# Editing a nanobody against Cmr5

The target is the CRISPR type III-B/RAMP module-associated protein Cmr5 from Acidithiobacillaceae.

Target sequence: MKLRQSDIAAQAIKCVERAQRDRQIFAEYGTRANSFPSMIVQVGIAQALGFLRAKSGHGNTLERAYDQYYHDLLELARIAIPEAPSNAEGFYNSVLQAELGEYRRLSQIILDASVWLKRICQGADHKGVEK

Starting nanobody, numbered sequentially along the chain: QVQLQESGGGSVQAGGSLTLSCAASGYTFSTSSMGWFRQAPGKENEGVAAIFVENGFTTYADSVKGRFTISRDNAKDTVYLRMNSLKPEDTAIYYCASWVEDEETGDITVYWGQGTQVTVSS

This is the structural model for those sequences.
Amino acid sequence: MKLRQSDIAAQAIKCVERAQRDRQIFAEYGTRANSFPSMIVQVGIAQALGFLRAKSGHGNTLERAYDQYYHDLLELARIAIPEAPSNAEGFYNSVLQAELGEYRRLSQIILDASVWLKRICQGADHKGVEK
Amino acid sequence: QVQLQESGGGSVQAGGSLTLSCAASGYTFSTSSMGWFRQAPGKENEGVAAIFVENGFTTYADSVKGRFTISRDNAKDTVYLRMNSLKPEDTAIYYCASWVEDEETGDITVYWGQGTQVTVSS
Repeated sequence: MKLRQSDIAAQAIKCVERAQRDRQIFAEYGTRANSFPSMIVQVGIAQALGFLRAKSGHGNTLERAYDQYYHDLLELARIAIPEAPSNAEGFYNSVLQAELGEYRRLSQIILDASVWLKRICQGADHKGVEK
Repeated sequence: QVQLQESGGGSVQAGGSLTLSCAASGYTFSTSSMGWFRQAPGKENEGVAAIFVENGFTTYADSVKGRFTISRDNAKDTVYLRMNSLKPEDTAIYYCASWVEDEETGDITVYWGQGTQVTVSS
């Protein structure tokens, strides 16, 4: 059992609880959390993160949900990578520049984080919250 | 029936150039993000370049920066990959991909082309 995985799970719960504070945001956030691990598998982390970055914004609910999901995902990944840049742009650039071994390491960490967010969001939906 | 059709692959000597094209049909091209991927023998599928619908933002794998350029032509529903200064390490099957979000449902669907071979000999 890795201590970092339990820390990531605990932080994922906090991220989802923050997202749940706004029901309109959470509806979109949860849907993105459900779909994103599959996108990573299909197109790889560099392209998948680029997609989140391109969709993020401060305008409508969907843009804000993407923005929150993107930042939450990277926050979780930083638990396993304490040397990673603290800002999203820096982290994204480090993924683009990673050599093969580091890219594979980052891929596993970010995929695992995305799976935790998916699982927690699905659990939050299931705990008696009616839509 | 979404279709992505790659063309422009072939054999070229090191230092040469090729331009790949990917023609799209069966969906709204102008609202999709597009990317090029490659798979060399014995290696994993790798993202090479992408162009995103918002602001036309582009990304490149570090191994191809400065040599490859992705672009799109919405009037022709086509994305391009211009490849200059080709190296033997660029030898791979190149795939076009498109990903489309259904904003109502949040679903992301990824469509893949059949691939086109690029071979770079020394």

All structures and binding changes here are computed predictions, and none is confirmed by measurement.

## Round 1: S33Y and W99M

The starting nanobody is the first template. Its Ser33, in CDR1, only grazes target Phe51, while its Trp99, in CDR3, packs against target Met39, Val43 and Phe51. With S33Y and W99M, the binder is predicted to be much tighter, and this variant becomes the template.

Tyr33 covers target Gly50, Phe51 and Ala54, and Met99 keeps the tryptophan's partners. The binder's Phe52 gives up target Gly50 and Phe51 and picks up Lys55. A ring probably suits this stretch of helix because glycine and alanine leave room for it to lie close, although the two edits cannot be credited separately.

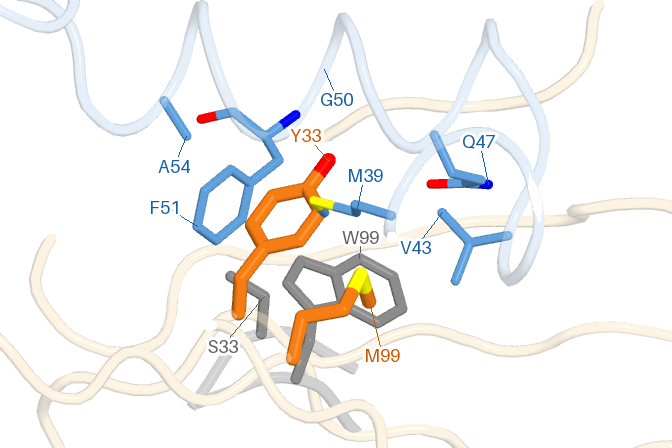
S33Y and W99M near target Met39, Val43, Gly50, Phe51 and Ala54, with old side chains in gray, new ones in orange and target residues in blue. Dashes in these pictures mark polar contacts in a single prediction; some don't hold up in repeat predictions, and the text doesn't count them.

## Round 2: A50Y and D107T

The binder's Ala50, in CDR2, brushes target Gln47, and its Asp107, in CDR3, brushes target Ser35. Once A50Y and D107T are made, the binder is expected to hold the target more loosely, so the template stays.

Tyr50 packs against target Gln47, while Thr107 sits only lightly against Thr31 and Ser35. The backbone hydrogen bond from binder Gly106 to target Ser35 disappears. The added packing may not make up for a disturbed CDR3.

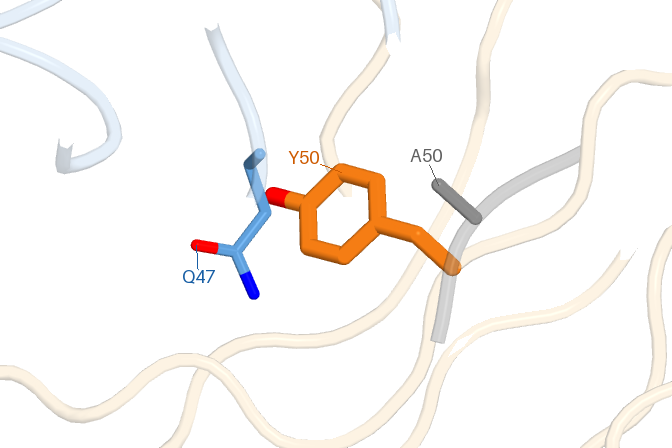
A50Y beside target Gln47.

## Round 3: Y33D and E103D

The binder's Tyr33 rests on target Gly50, Phe51 and Ala54, and its Glu103, in CDR3, has marginal contact with target Arg32. If edited by Y33D and E103D, the nanobody is predicted to bind far less strongly. Neither edit is kept.

Asp33 forms a salt bridge with target Lys55, but binder Glu101 loses its own bridge to that lysine and its packing on target Tyr66. Asp103 finds no lasting partner. Although binder Phe52 returns to target Gly50 and Phe51, the likely net effect is to give up the tyrosine's packing for a charge pair that merely replaces another.

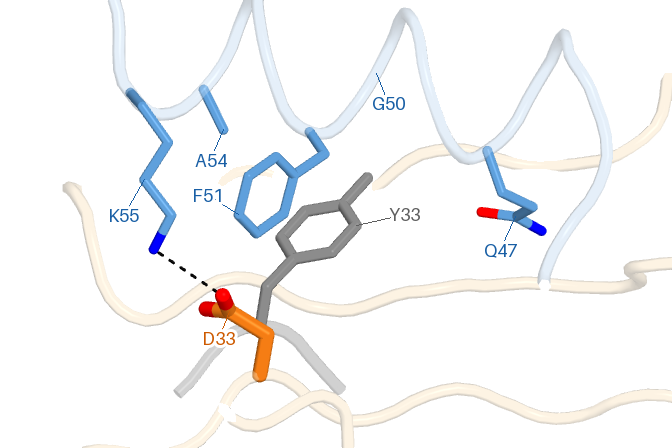
Y33D with target Gln47, Gly50, Phe51, Ala54 and Lys55.

## Round 4: T105K and I108T

In CDR3, Thr105 skims target Thr31, and Ile108 packs against target Ser35, Met39 and Phe51. For the T105K and I108T variant, predicted binding stays about the same, and the template is retained.

Lys105 makes no persistent contact, while Thr108 still reaches target Met39 and Phe51. Binder Trp112 gains packing on target Val43, but Phe57 leaves target Ala54 and Gly106 loses its hydrogen bond to target Ser35. Threonine is β-branched like isoleucine, which may preserve enough of the fit.

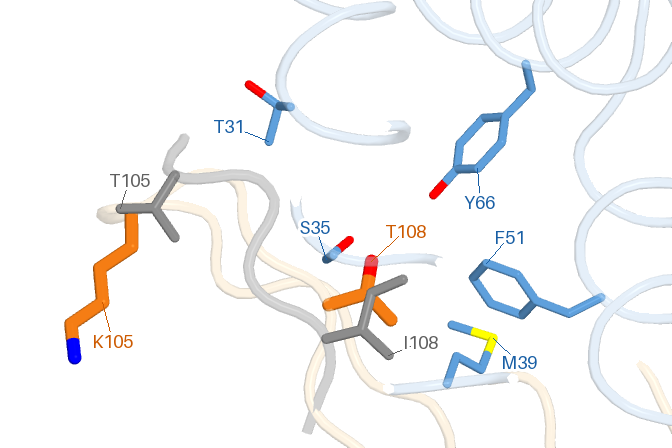
T105K and I108T with target Thr31, Ser35, Met39, Phe51 and Tyr66.

## Round 5: F52A and G106V

The binder's Phe52, in CDR2, lies against target Ala54 and Lys55, and its Gly106, in CDR3, makes a backbone hydrogen bond to target Ser35. The calculations indicate that F52A and G106V strongly favor complex formation. Both are carried into the new template.

Ala52 only grazes target Ala54, and binder Phe57 loses that residue. The backbone of Val106 now bonds to target Arg32, and the backbone of binder Thr31 to target Lys55. Binder Ile108 gains target Phe36, and Val110 gains target Met39.

The gains are spread out, which suggests that the loops reseat. Removing a ring may let CDR1 approach, and replacing a flexible glycine may steady CDR3, but neither edit is tested alone.

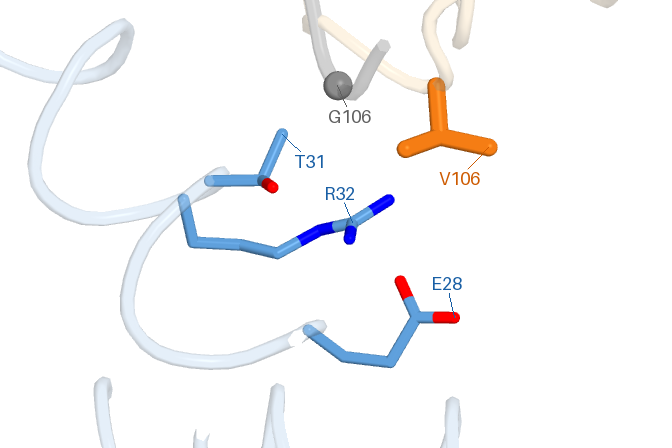
G106V near target Glu28, Thr31 and Arg32.

## Round 6: Y33S and D107N

The binder's Tyr33 covers target Gly50, Phe51 and Ala54, while its Asp107 lightly meets target Thr31 and Ser35. Y33S with D107N is predicted to impair binding severely, and the template is unchanged.

The variant has no reliable bound arrangement, so its contacts cannot be read. The starting design manages with Ser33, but there Phe52 covers the same target patch. With Ala52 in place, reverting to serine probably leaves that patch bare. D107N may also contribute.

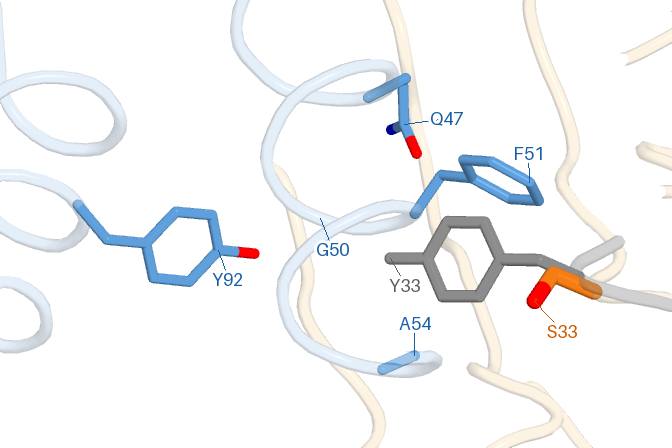
Y33S overlaid on the template's pose, with target Gln47, Gly50, Phe51, Ala54 and Tyr92.

## Round 7: Y33N and E101K

Y33N replaces the ring over target Gly50, Phe51 and Ala54. E101K replaces a CDR3 glutamate that forms salt bridges with target Arg32 and Lys55, and both hydrogen-bonds to and packs on target Tyr66. This binder is likely far looser than the template and is set aside.

No dependable pose emerges. Asparagine offers little nonpolar surface, and Lys101 would bring a positive charge between positively charged target side chains. Either could explain the result.

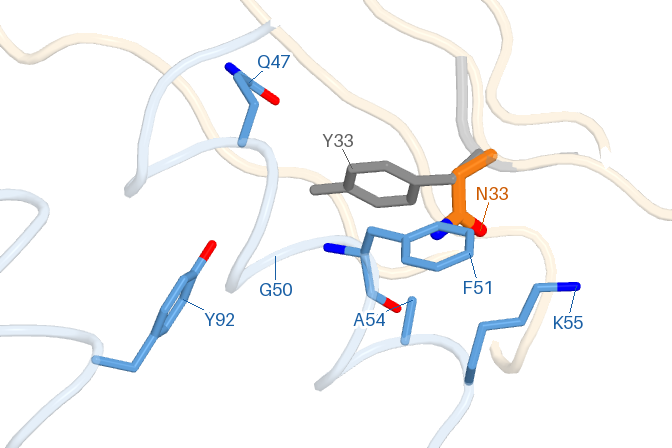
Y33N placed on the template's pose, near target Gly50, Phe51, Ala54 and Lys55.

## Round 8: T31K and E101F

The binder's Thr31, in CDR1, bonds through its backbone to target Lys55, and its Glu101 engages target Arg32, Lys55 and Tyr66. Once T31K and E101F are introduced, modelled binding becomes much weaker. The template stands.

Lys31 keeps the backbone bond, which needs no particular side chain. Phe101 packs on target Arg32 but replaces none of the glutamate's polar interactions. Binder Val106 also loses its bond to target Arg32, and Val110 leaves target Met39. Loss of the carboxylate is the likelier cause, though a new lysine near target Lys55 could add repulsion.

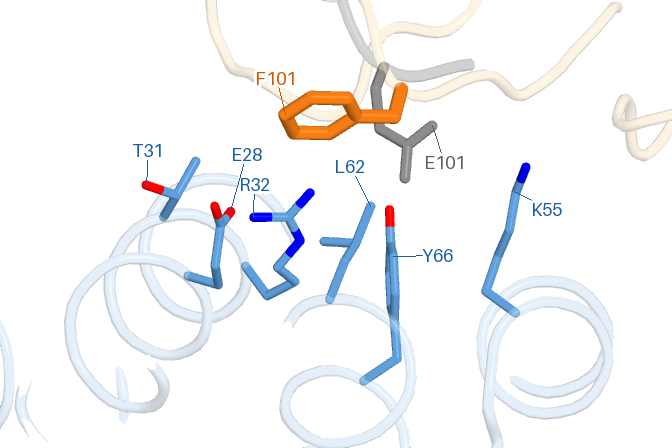
E101F among target Arg32, Lys55, Leu62 and Tyr66.

## Round 9: T31V and Y33K

Both edits fall in CDR1, where the backbone of Thr31 bonds to target Lys55 and Tyr33 packs on target Gly50, Phe51 and Ala54. If the binder takes T31V and Y33K, it is expected to bind far less strongly, so neither is adopted.

The complex cannot be modelled with confidence. Valine could in principle keep a backbone bond, so suspicion falls more on Lys33, which puts a charge over a nonpolar patch close to target Lys55.

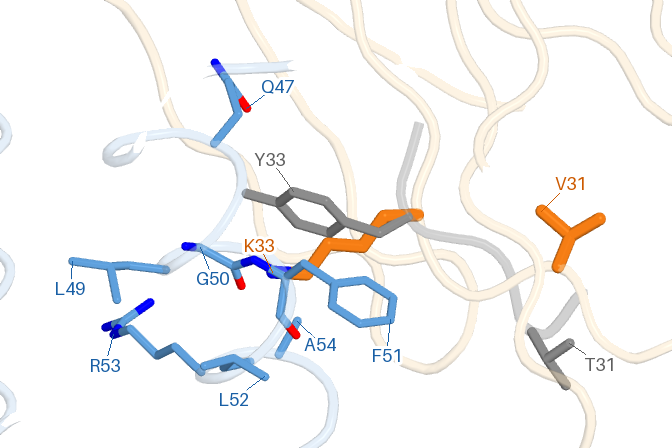
T31V and Y33K superimposed on the template's pose, with target Gln47 and the stretch from Leu49 to Ala54.

## Round 10: Y33S and T59W

The binder's Tyr33 sits on target Gly50, Phe51 and Ala54, and its Thr59, in CDR2, just reaches target Tyr92 and Leu96. For the Y33S and T59W variant, binding is predicted to deteriorate sharply, and the template remains.

The binder's placement is uncertain. Y33S gives this result with a different partner edit in round 6, which points toward the missing tyrosine. Tryptophan at 59 does not rescue it, and its own effect is unknown.

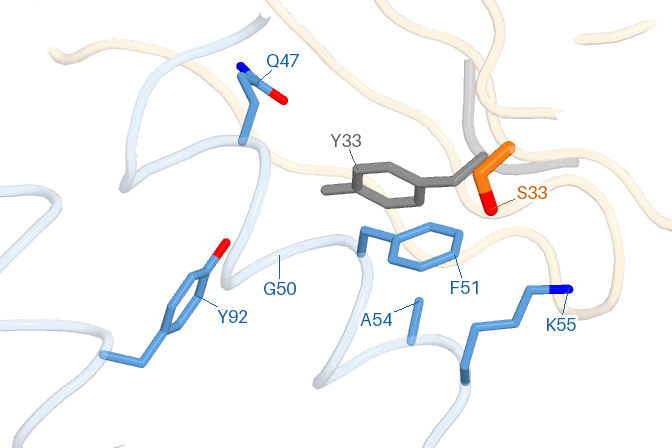
Y33S shown in the template's pose, near target Gly50, Phe51, Ala54 and Tyr92.

## Round 11: F57Y and T105L

Neither Phe57, in CDR2, nor Thr105, in CDR3, has a stable target contact in the template. The calculations indicate that F57Y and T105L strongly disfavor complex formation, and both are dropped.

Tyr57 grazes target Arg53, and Leu105 stays unengaged. The losses lie elsewhere in CDR3: Val106 loses its bond to target Arg32, Ile108 leaves target Phe36, and Val110 leaves target Met39. These are all gains from round 5, so the loop may have slipped from that seating. The edited residues' own contacts do not explain why.

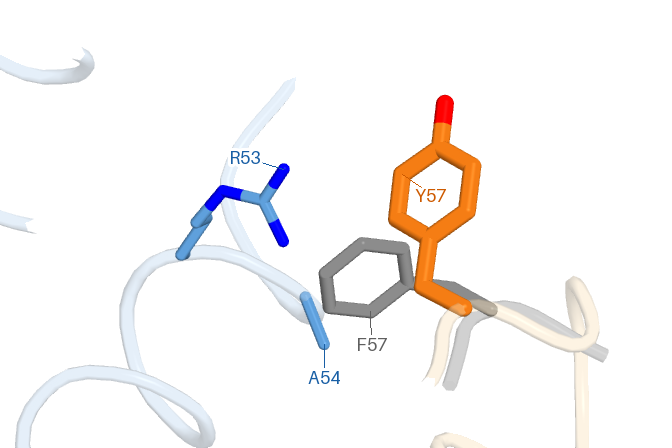
F57Y beside target Arg53 and Ala54.

## Round 12: Y33P and E101T

These edits replace the binder tyrosine on target Gly50, Phe51 and Ala54 and the binder glutamate that holds target Arg32, Lys55 and Tyr66. The pair is predicted to impair binding heavily, leaving the template in place.

No trustworthy pose is found. Proline lacks the tyrosine's reach and may distort the strand, while threonine is short and uncharged. Both sets of interactions are probably lost.

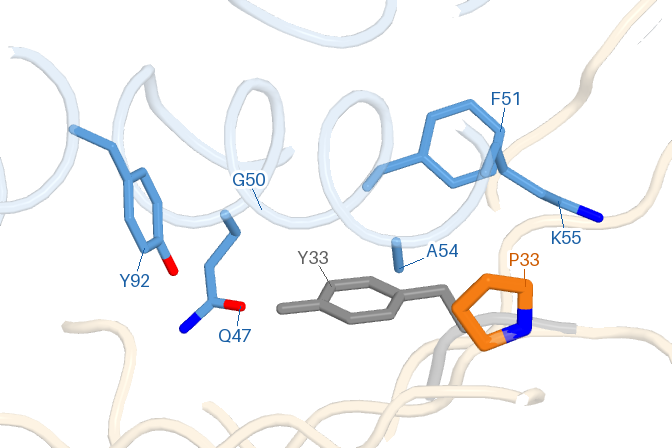
Y33P laid over the template's pose, with target Gly50, Phe51, Ala54 and Lys55.

## Round 13: E101D and T105S

The binder's Glu101 bridges target Arg32 and Lys55 and contacts Tyr66, while its Thr105 has no regular partner. With E101D and T105S, the binder is likely looser than the template, which is kept.

Asp101 retains target Arg32 and Tyr66 but misses Lys55, and Ser105 remains free. As in round 11, binder Val106, Ile108 and Val110 lose target Arg32, Phe36 and Met39, respectively. Aspartate seems too short to span both charges. Both rounds also alter Thr105, however, so that residue may help shape the loop.

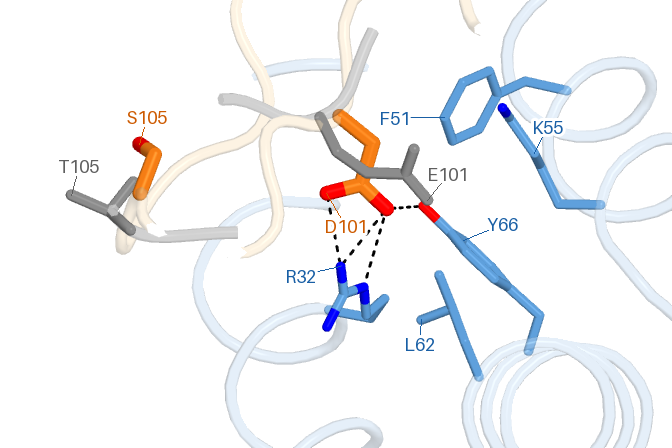
E101D and T105S with target Arg32, Phe51, Lys55, Leu62 and Tyr66.

## Round 14: Y33K and V110T

The binder's Tyr33 packs on target Gly50, Phe51 and Ala54, and its Val110, in CDR3, on target Met39, Gln42 and Val43. Once Y33K and V110T are applied, predicted binding falls steeply. The template carries on.

The model gives no convincing bound geometry. Lys33 accompanies the same result in round 9 and may be enough to cause it. Thr110 would add a hydroxyl to a largely nonpolar contact, but its share cannot be judged.

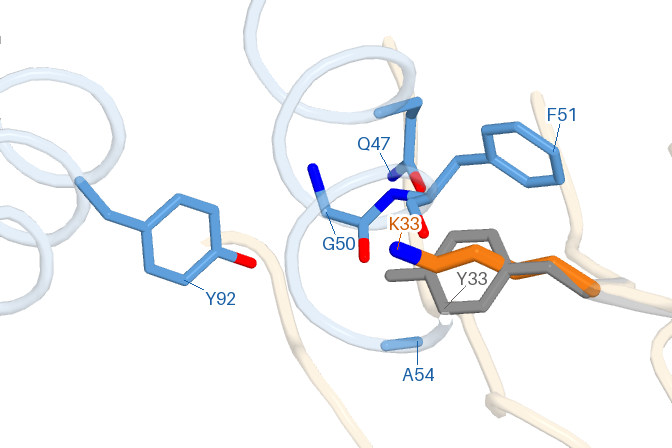
Y33K set onto the template's pose, with target Gln47, Gly50, Phe51, Ala54 and Tyr92.

## Round 15: M99Y and V110I

In CDR3, Met99 packs against target Met39, Val43 and Phe51, and Val110 against target Met39, Gln42 and Val43. If edited by M99Y and V110I, the nanobody is expected to bind much less strongly, so the edits are discarded.

The pose is too uncertain to assign contacts. Both edits add bulk against target Met39 and Val43, making crowding a plausible cause.

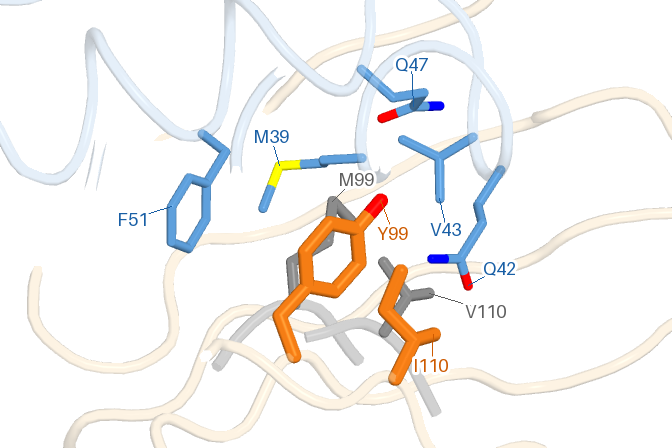
M99Y and V110I with target Met39, Gln42, Val43, Gln47 and Phe51.

## Round 16: T31S and M99W

The binder's Thr31 has its backbone bond to target Lys55, and its Met99 lies on target Met39, Val43 and Phe51. For the T31S and M99W variant, computed binding deteriorates greatly, and the template holds.

No well-defined complex results. Trp99 fits in the starting design, so the target does not exclude a ring here. With Tyr33 present and CDR3 reseated, there may no longer be room for one. An effect of T31S cannot be ruled out.

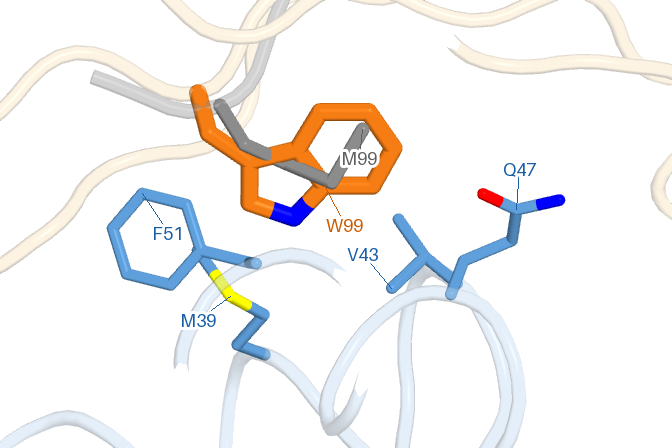
M99W mapped onto the template's pose, with target Met39, Val43, Gln47 and Phe51.

## S33Y, F52A, W99M and G106V combined

The best design is the template from round 5. It has a confidently modelled interface and is predicted to bind far better than the start.

Final sequence: QVQLQESGGGSVQAGGSLTLSCAASGYTFSTSYMGWFRQAPGKENEGVAAIAVENGFTTYADSVKGRFTISRDNAKDTVYLRMNSLKPEDTAIYYCASMVEDEETVDITVYWGQGTQVTVSS

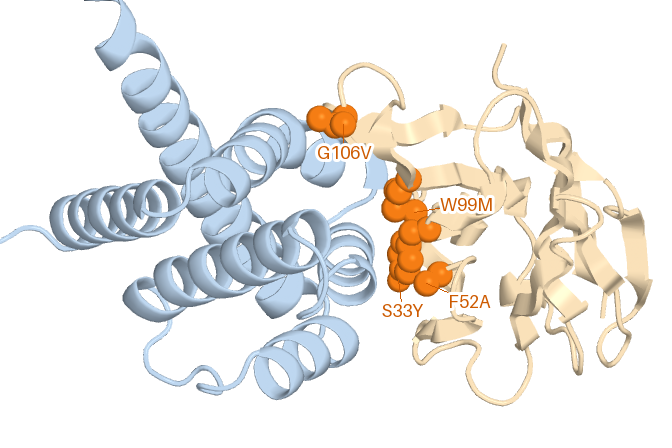
The whole final complex, with the target in pale blue, the binder in pale orange and side chains that differ from the start as orange spheres.

## What Cmr5 wants from a binder

The predictions favor an aromatic ring over the helical patch of target Gly50, Phe51 and Ala54, supplied here by binder Tyr33 with a small Ala52 nearby. Every variant replacing that tyrosine, whether with Asp, Ser, Asn, Lys or Pro, is predicted to be far weaker, though each carries a second edit. They also favor glutamate at binder position 101, with the charge and length to reach target Arg32 and Lys55 while contacting Tyr66.

Around target Met39, Val43 and Phe51, the models prefer moderately sized nonpolar side chains: binder Met99, Ile108 and Val110. Threonine at 108 appears tolerable in an earlier template, whereas rings at 99 look risky in the final one. The binder's framework adds Phe37 on target Val43 and Gln47, Trp112 on target Gln42 and Val43, and Glu44 paired with target Arg104, none of them tested by an edit.

Finally, the predictions favor preserving the loop shapes that let the backbones of binder Thr31 and Val106 bond to target Lys55 and Arg32. Avoid positive charge near those two target residues and extra bulk against Met39 and Val43, and do not assume that a binder residue without target contacts is free to change.